# Designing a minibinder against a DUF4262 domain-containing protein

The target was a DUF4262 domain-containing protein from Actinomycetes.

Target sequence: MAICFELVVNFGDDAEAAQTAARIDPKPRVLRAGAHRIPLHRPMLAKVGSYIELSILPVAVSWGCGLDGSLPRFELTAAELTELGNQLYELLAQFHGYVAAKVGWDPESLVNPTELRREWSDELNIGSIHGLVLCEELHAELDLSSDYEVFQPGYRWIPYRGEDLTGD

Starting minibinder: MNAFEYRQEIKFLFQFILELDAAPEDKTEEFFLVGAKIDQLYNMVEAEGVEEAEDLLARLRELKALNFENFRSHKRRQ

The predicted pose of the binder on its target:
């Protein structure tokens, strides 16, 4: 079905922080991916159960409806996707007040603490979820054995390593 | 489909509608087909008893309204 490439950010119940992040307007809002220049869609806010989710998607990179061929799509290499991902993490570093964030294909389950504990506890412990950013409070609550690095003040991660040529 | 999969369909269609609106060519038929897809998803959510179904149905109603508004905007430029 739909497969979205995106930055996804869990803002908990902090609607003000989410709205502030959604209003950030760095110039220009066009990302580089090899020779491509790819604009971002306006940020999308949604309530997901008990938390507010912000999603930021590059235009024409995601796939998913039977109508995909009716509009231009970017067919990007893993290196080009990684270039987009790195720039999306640069954008994330301007945000404050979030609980968890990740760039990738359909990363939403990874920013949901309930699903992290239920479905991803082993991966969290061994530090295999590259690019998962956790606020210090959540990182401490998860009691993880791996050495998570500082992403920005108040946040921990295992650094992003890009998108796999053969993977998801 | 589970609730996650429905949310991803909605997210994709939200952005796809905006891309249709901005397209230089007349996309009337595509807007109609997106509307039919939204109706299909709505019926599936109602039938399947999905967790968080009420929230998903509300979001699908919002998506249908968005599709209509962007269709009107697109047509005014044609």
């Amino acid at each position: 079905m739909a497969i979205c490439f995106e930055l996804v950010v869990n803002f908990g119940d902090d609607a003000e922080a989410a709205q502030t992040a959604a209003r950030i307007d760095p110039k220009p809002r066009v990302l580089r991916a090899g020779a491509h220049r790819i604009p971002l869609h306006r940020p999308m806010l949604a309530k997901v159960g008990s938390y507010i989710e912000l999603s930021i998607l590059p235009v024409a990179v995601s796939w998913g409806c039977g109508l995909d061929g009716s509009l231009p799509r970017f067919e990007l290499t893993a290196a080009e996707l990684t270039e987009l991902g790195n720039q999306l993490y640069e954008l994330l570093a301007q945000f404050h007040g979030y609980v968890a964030a990740k760039v990738g294909w359909d990363p939403e389950s990874l920013v949901n603490p309930t699903e992290l504990r239920r479905e991803w506890s082993d991966e969290l412990n061994i530090g295999s979820i590259h690019g998962l950013v956790l606020c210090e409070e959540l990182h401490a609550e998860l009691d993880l054995s791996s050495d998570y690095e500082v992403f920005q003040p108040g946040y921990r991660w295992i650094p992003y390593r890009g998108e796999d040529l053969t993977g998801d | 489909m589970n609730a996650f999969e429905y949310r991803q369909e909605i997210k994709f269609l939200f952005q796809f509608i905006l891309e249709l609106d901005a397209a230089p060519e007349d996309k009337t038929e595509e807007f109609f087909l997106v509307g039919a897809k939204i109706d299909q998803l709505y019926n599936m959510v109602e039938a399947e008893g999905v967790e968080e179904a009420e929230d998903l149905l509300a979001r699908l109603r919002e998506l249908k309204a968005l599709n209509f508004e962007n269709f009107r905007s697109h047509k005014r430029r044609q």

All structures here were modeled, and every effect on binding is a prediction drawn from those models, not a measurement.

## Trial 1: F4N and F16T

Made together in the binder's first helix, F4N and F16T ranked far lower than the starting design. Phe4 had rested against the target's Asp106 and Glu108, and Phe16 against Leu67 and Leu71 in a target loop. With both rings replaced by small polar groups, the binder could not be placed reliably. Lost hydrophobic burial is a plausible cause, but the damage cannot be assigned to either substitution.

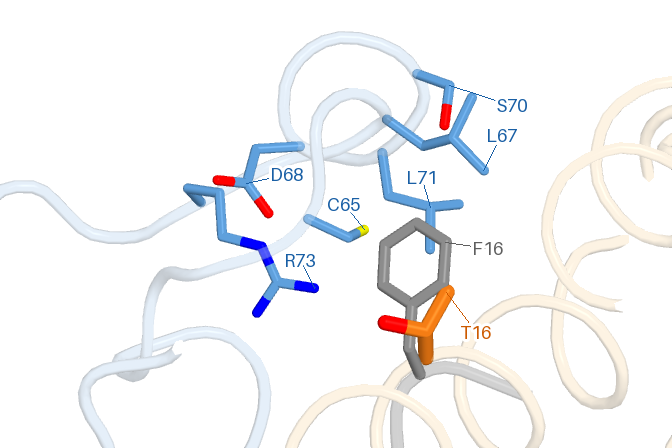
F16T overlaid on the starting pose near Leu67, Ser70 and Leu71, with the old side chain gray, the new one orange and target residues blue. Dashes in these pictures mark polar contacts in a single prediction; some don't hold up in repeat predictions, and the text doesn't count them.

## Trial 2: L18E

L18E, also in the first helix, scored far below the starting design. Leu18 had only grazed the target's His41 and Arg42, neighbors that might be expected to welcome a carboxylate. Yet the glutamate variant had no dependable pose, a result those sparse contacts do not explain.

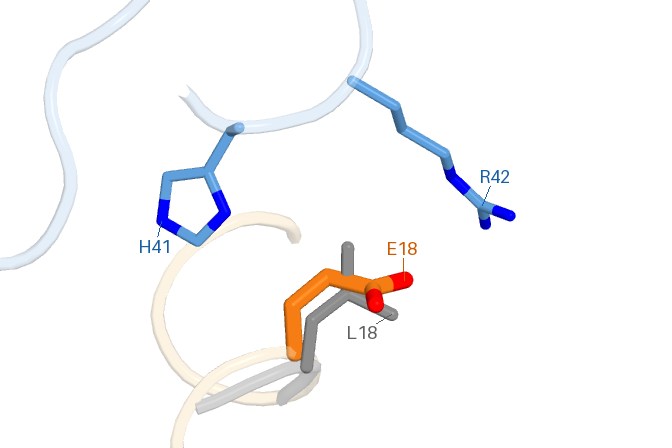
L18E superposed on the starting pose beside the target's His41 and Arg42.

## Trial 3: K11S

The K11S variant underperformed the starting design in silico by a wide margin. Lys11, on the first helix, had formed salt bridges with the target's Glu6, Glu53 and Glu108, hydrogen bonded to Ser55, and lain against Cys4, Met44 and Ser55. Serine has neither the reach nor the charge to serve that acidic cluster, which probably explains why no convincing complex emerged.

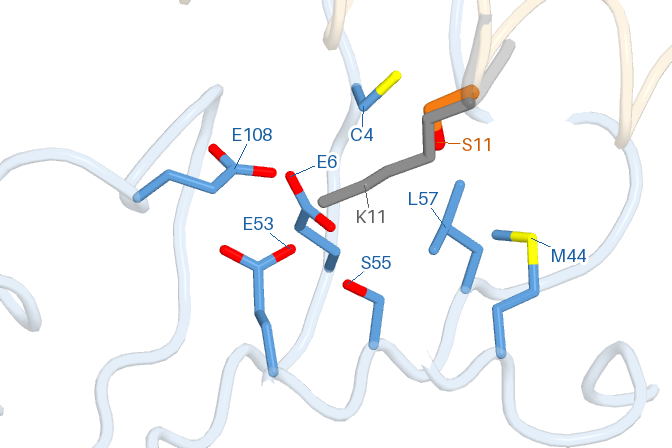
K11S in the starting pose, with the target's Glu6, Glu53, Ser55 and Glu108.

## Trial 4: E19K

Reversing a charge with E19K put the design far below the starting one. The binder's Glu19 had paired with the target's Arg73, hydrogen bonded to His41 and the Ala60 backbone, and touched Val59. Lysine would bring a positive charge toward Arg73 and cannot accept hydrogen bonds. Consistent with that mismatch, the binder's placement became uncertain.

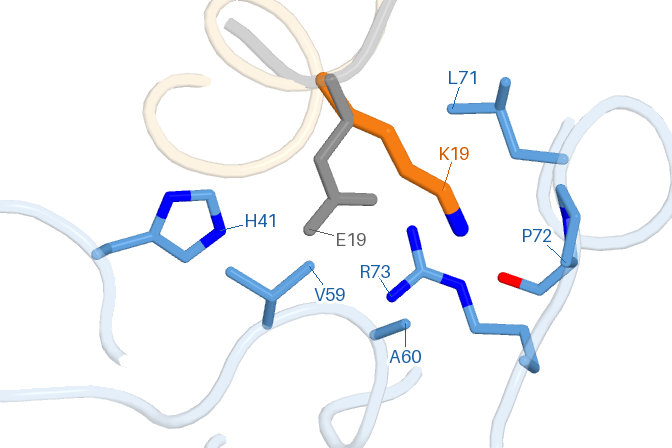
E19K laid onto the starting pose near the target's His41, Val59, Ala60 and Arg73.

## Trial 5: Q8E

With Q8E, the binder ranked far lower than the starting design. Gln8 had hydrogen bonded from the first helix to the target's Glu6, Asp106 and Glu108. Glutamate is nearly the same shape, but replaces an amide that can donate hydrogen bonds with a negative charge among acids. Repulsion is the likely reason that no reliable pose was found.

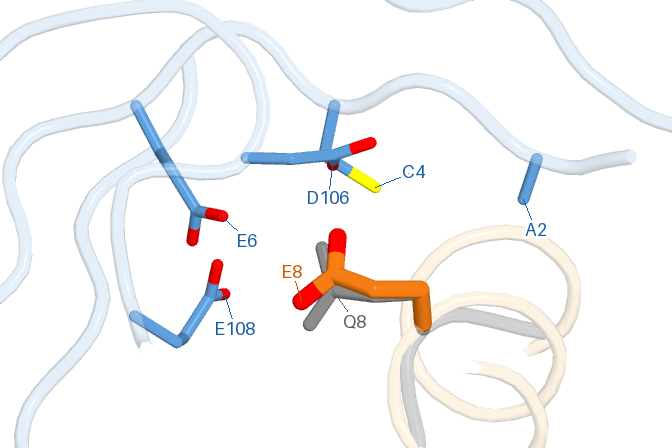
Q8E overlaid on the starting pose among the target's Glu6, Asp106 and Glu108.

## Trial 6: K11R

The conservative substitution K11R scored far below the starting design. Arginine kept the positive charge with which Lys11 had engaged the target's Glu6, Glu53 and Glu108, but the model gave no trustworthy complex. Charge alone was apparently insufficient. The broad, flat guanidinium group may not fit where lysine's compact ammonium group had met the acids and Ser55.

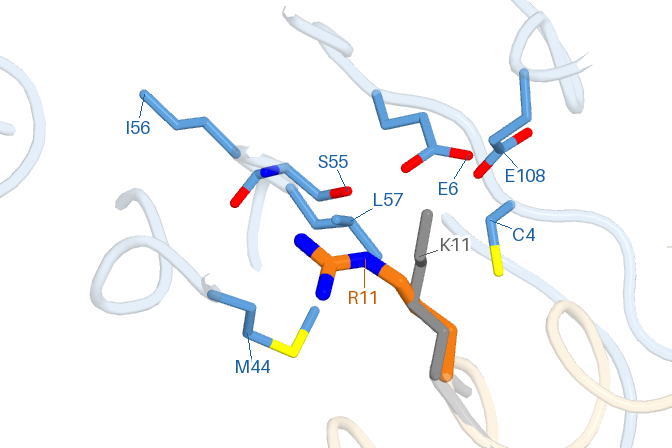
K11R superposed on the starting pose near the target's Glu6, Met44, Ser55 and Glu108.

## Trial 7: L13A and L20F

The first-helix pair L13A and L20F underperformed the starting design heavily in silico. Leu13 had just brushed the target's Cys65, and alanine made no consistent target contact. Phe20 retained the leucine's contact with target Leu71 and added Ser70.

Elsewhere, the binder's Gln15 gained a hydrogen bond to target Ser62, while Phe16 reached Arg73 and Glu19 reached Leu71. Packing was lost between the two chains' Met1 residues, and from the binder's Lys11 to Ser55 and Phe12 to Gly64. The helix may have settled less favorably, though neither substitution can be singled out.

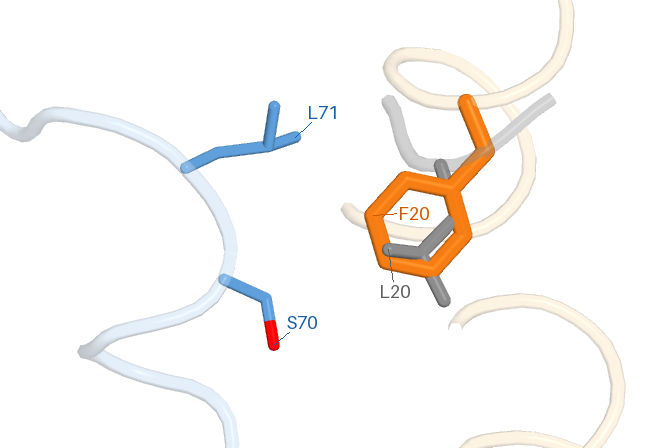
L20F beside the target's Ser70 and Leu71.

## Trial 8: K11G

K11G ranked far lower than the starting design. Glycine removed the side chain that had bridged to the target's Glu6, Glu53 and Glu108, and no dependable binding pose remained. Glycine also tends to destabilize helices, but the similar result with serine suggests that losing lysine's interactions was enough.

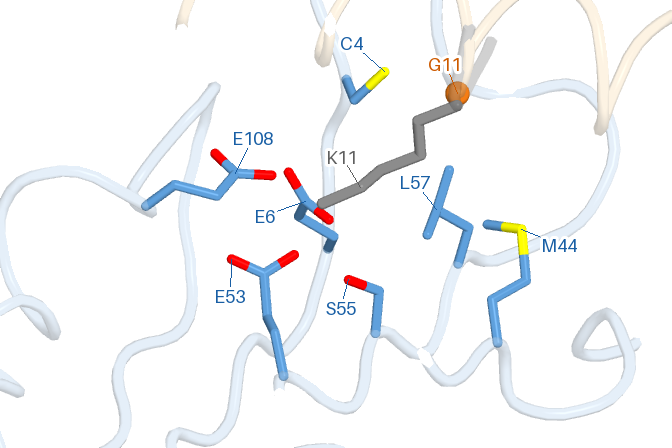
K11G in the starting pose, facing the target's Glu6, Met44, Glu53 and Glu108.

## Trial 9: L18E and E19S

Combining L18E with E19S left the variant scoring far below the starting design. Leu18 had been marginal to the interface, whereas Glu19 had bonded to the target's His41, Ala60 and Arg73. An acid one position earlier evidently did not compensate, and the binder could not be positioned with confidence. Since L18E had done as poorly alone, the serine's own cost is unknown.

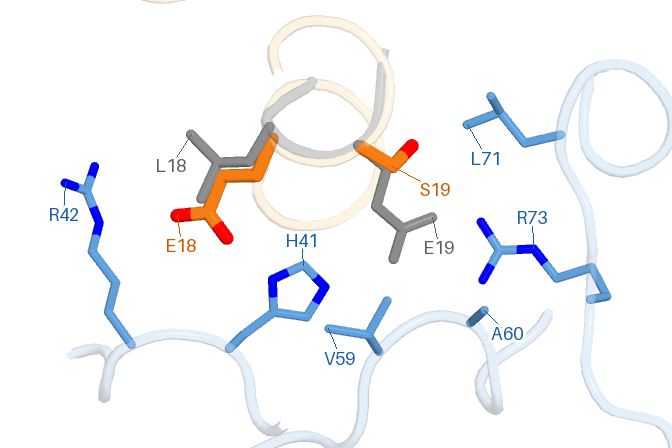
L18E and E19S laid onto the starting pose near the target's His41, Arg42 and Arg73.

## Trial 10: F4L

F4L outperformed the starting design in silico and was carried forward as the working design. Where Phe4 had lain against the target's Asp106 and Glu108, leucine touched only Glu108. The binder's Gln8 lost its hydrogen bonds to Glu6 and Asp106, while Lys37 in the second helix came against target Cys65. A smaller aliphatic group may sit more easily at this acidic edge than a ring, although the contacts offer no clear explanation.

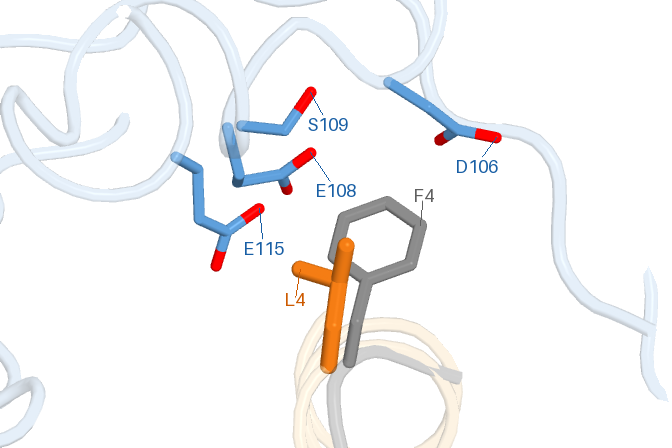
F4L near the target's Asp106, Glu108 and Ser109.

## Trial 11: E9D

Shortening a first-helix acid with E9D ranked higher than the working design, and the substitution was kept alongside F4L. Like Glu9, aspartate touched the target's Met1 and hydrogen bonded to the Ala2 backbone, but it also met Cys65. In the second helix, the binder's Val34 gained contact with target Leu67. The shorter side chain may have let the binder sit closer while preserving the backbone bond.

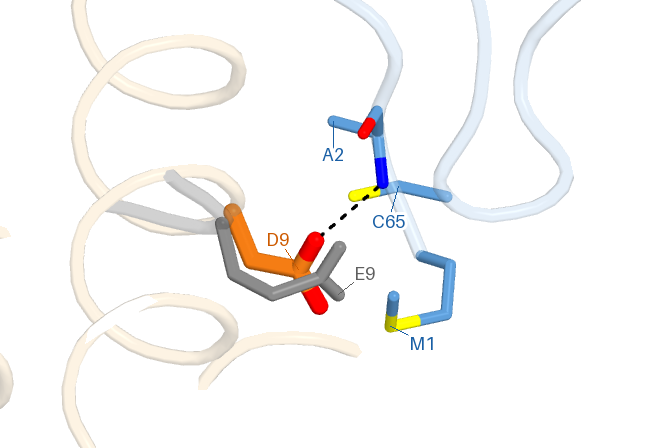
E9D with the target's Met1, Ala2 and Cys65.

## Trial 12: K11W

K11W scored far below the working design. Here Lys11 had run along the target's Met44, Ser55 and Leu57 while keeping its salt bridges to Glu6, Glu53 and Glu108. Tryptophan offers ample nonpolar surface, but it is bulky and cannot neutralize those acids. Either drawback could account for the lack of a credible pose.

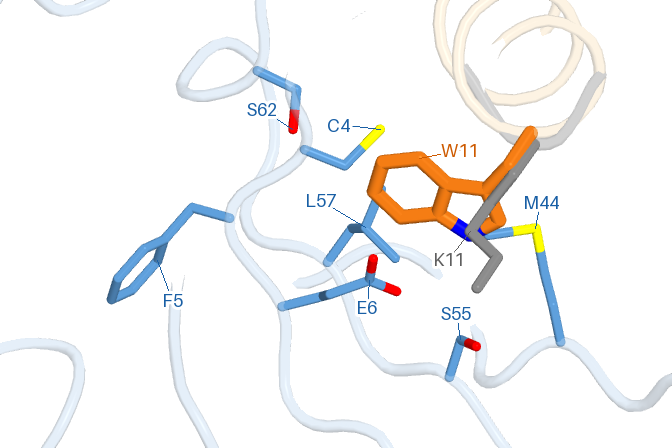
K11W overlaid on the working design's pose near the target's Glu6, Met44, Ser55 and Leu57.

## Trial 13: D9F

The D9F substitution ranked far lower than the working design. Phenylalanine lay against the target's Met1, Ala2 and Cys65, but could not reproduce aspartate's hydrogen bond to the Ala2 backbone. The binder's Lys11 gained packing on target Glu6, whereas Glu5 lost Met1, Phe12 lost Cys4 and Leu13 lost Cys65. The ring probably sacrificed a useful polar anchor and crowded its neighbors.

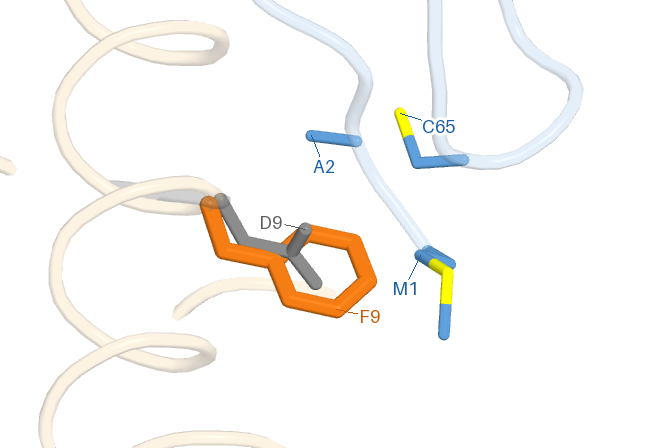
D9F against the target's Met1, Ala2 and Cys65.

## Trial 14: K11V

In silico, K11V greatly underperformed the working design. Valine is short, branched and uncharged, so it could replace neither Lys11's salt bridges to the target's glutamates nor its hydrogen bond to Ser55. The binder again had no well-defined placement. Taken together, the substitutions here suggest that the site needs lysine's length, slender shape and charge at once.

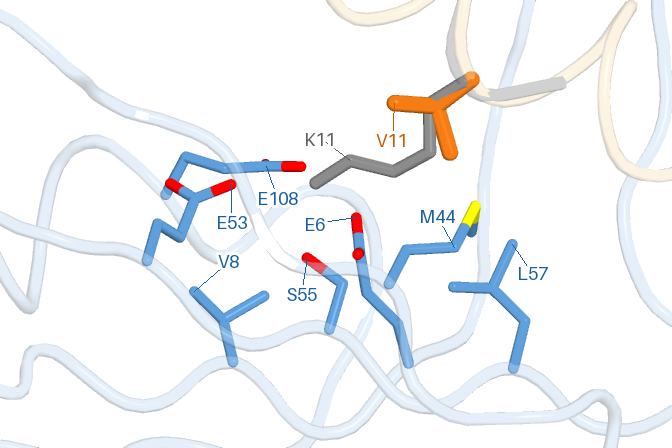
K11V superposed on the working design's pose near the target's Glu6, Glu53, Ser55 and Glu108.

## Trial 15: Q15H and L18E

Introduced together, Q15H and L18E scored above the working design, and both were retained. His15 kept the glutamine's contacts with the target's His41 and Leu57 and added Met44. Whereas Leu18 had only skimmed His41, Glu18 hydrogen bonded to it and lay against both His41 and Arg42. The binder's Arg7 gained a salt bridge to target Glu108, and Lys11 added packing on Cys4 and Glu6. In exchange, Gln8 lost its hydrogen bond to Glu108, Phe12 left Cys4, and Val34 left Leu67.

L18E had fared very poorly in the starting design, so its effect seems to depend on context. His15 may have helped seat the helix so that the glutamate could reach His41. However, Q15H was never tried alone, and F4L and E9D were now present too.

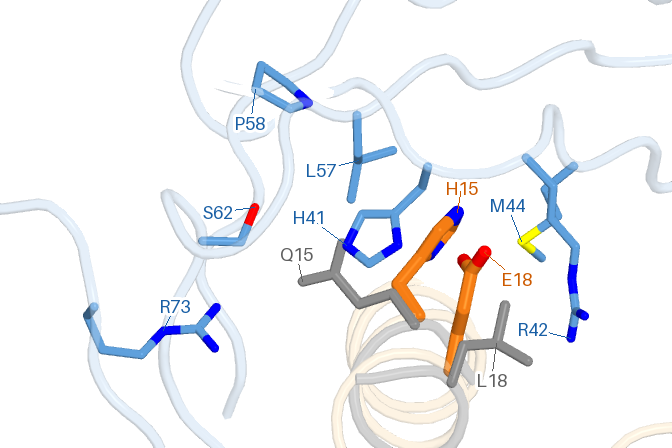
Q15H and L18E near the target's His41, Arg42, Met44 and Leu57.

## Trial 16: E19P

With E19P, the variant ranked far lower than the working design. Glu19 had bonded to the target's His41 and Arg73 and touched Val59 and Leu71; proline merely rested on His41. Further along, the binder's Phe12 regained target Cys4, but Arg7 lost its bridge to Glu108 and Lys11 lost Cys4 and Leu57. As with lysine and serine here, the missing carboxylate probably mattered, and proline may also have distorted the helix.

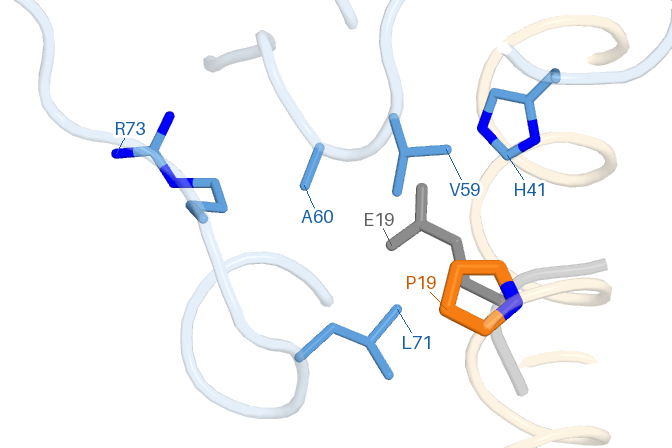
E19P with the target's His41, Val59, Leu71 and Arg73.

## Trial 17: R7E

R7E scored below the working design, though the drop was less severe than the earlier ones. Arg7 had lain on the target's Val48 and formed a salt bridge with Glu108. Glutamate lost that bridge and scarcely reached Val48, while the binder's Leu4 lost contact with Glu108 and Lys11 with Leu57. Added negative charge probably pushed this end of the helix away from the acidic patch.

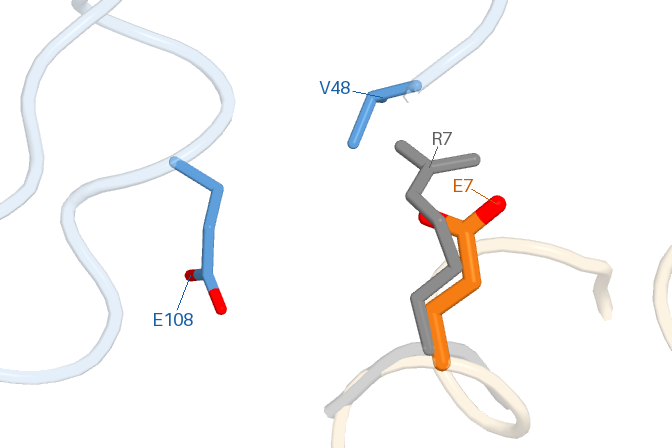
R7E beside the target's Val48 and Glu108.

## The final design

The best design overall came from trial 15 and carried F4L, E9D, Q15H and L18E. It ranked far higher than the starting design, with a confidently predicted interface.

Final sequence: MNALEYRQDIKFLFHFIEELDAAPEDKTEEFFLVGAKIDQLYNMVEAEGVEEAEDLLARLRELKALNFENFRSHKRRQ

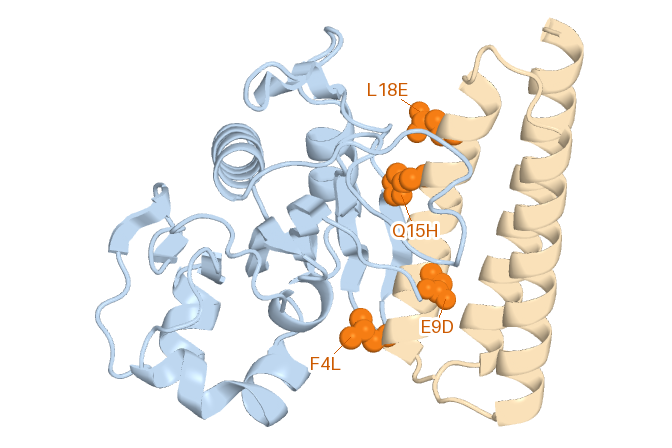
The whole final complex, with the target pale blue, the binder pale orange and side chains that differ from the start as orange spheres.

## What this target wants from a binder

The predictions favor a helix that matches charged patches on either side of a hydrophobic center. Binder Lys11 anchored the acidic side at the target's Glu6, Glu53 and Glu108, and no replacement tried was tolerated, even arginine. Arg7 and a neutral Gln8 suited the same region, where acids should be avoided. On the other side, the models favor a carboxylate at binder position 19, facing the target's His41 and Arg73, over lysine or proline.

Between them, the binder's Phe12 covered the target loop from Ser62 to Cys65, Phe14 met Met44, and Phe16 and Leu20 lay on Leu71. These nonpolar side chains look worth keeping, although none was changed alone.

At the edges, the predictions favor leucine over phenylalanine at binder position 4, and a short acid at position 9 that can bond to the target's Ala2 backbone, where an aromatic ring should be avoided. His15 and Glu18 around the target's His41 are supported only as a pair, in a binder already carrying Leu4 and Asp9.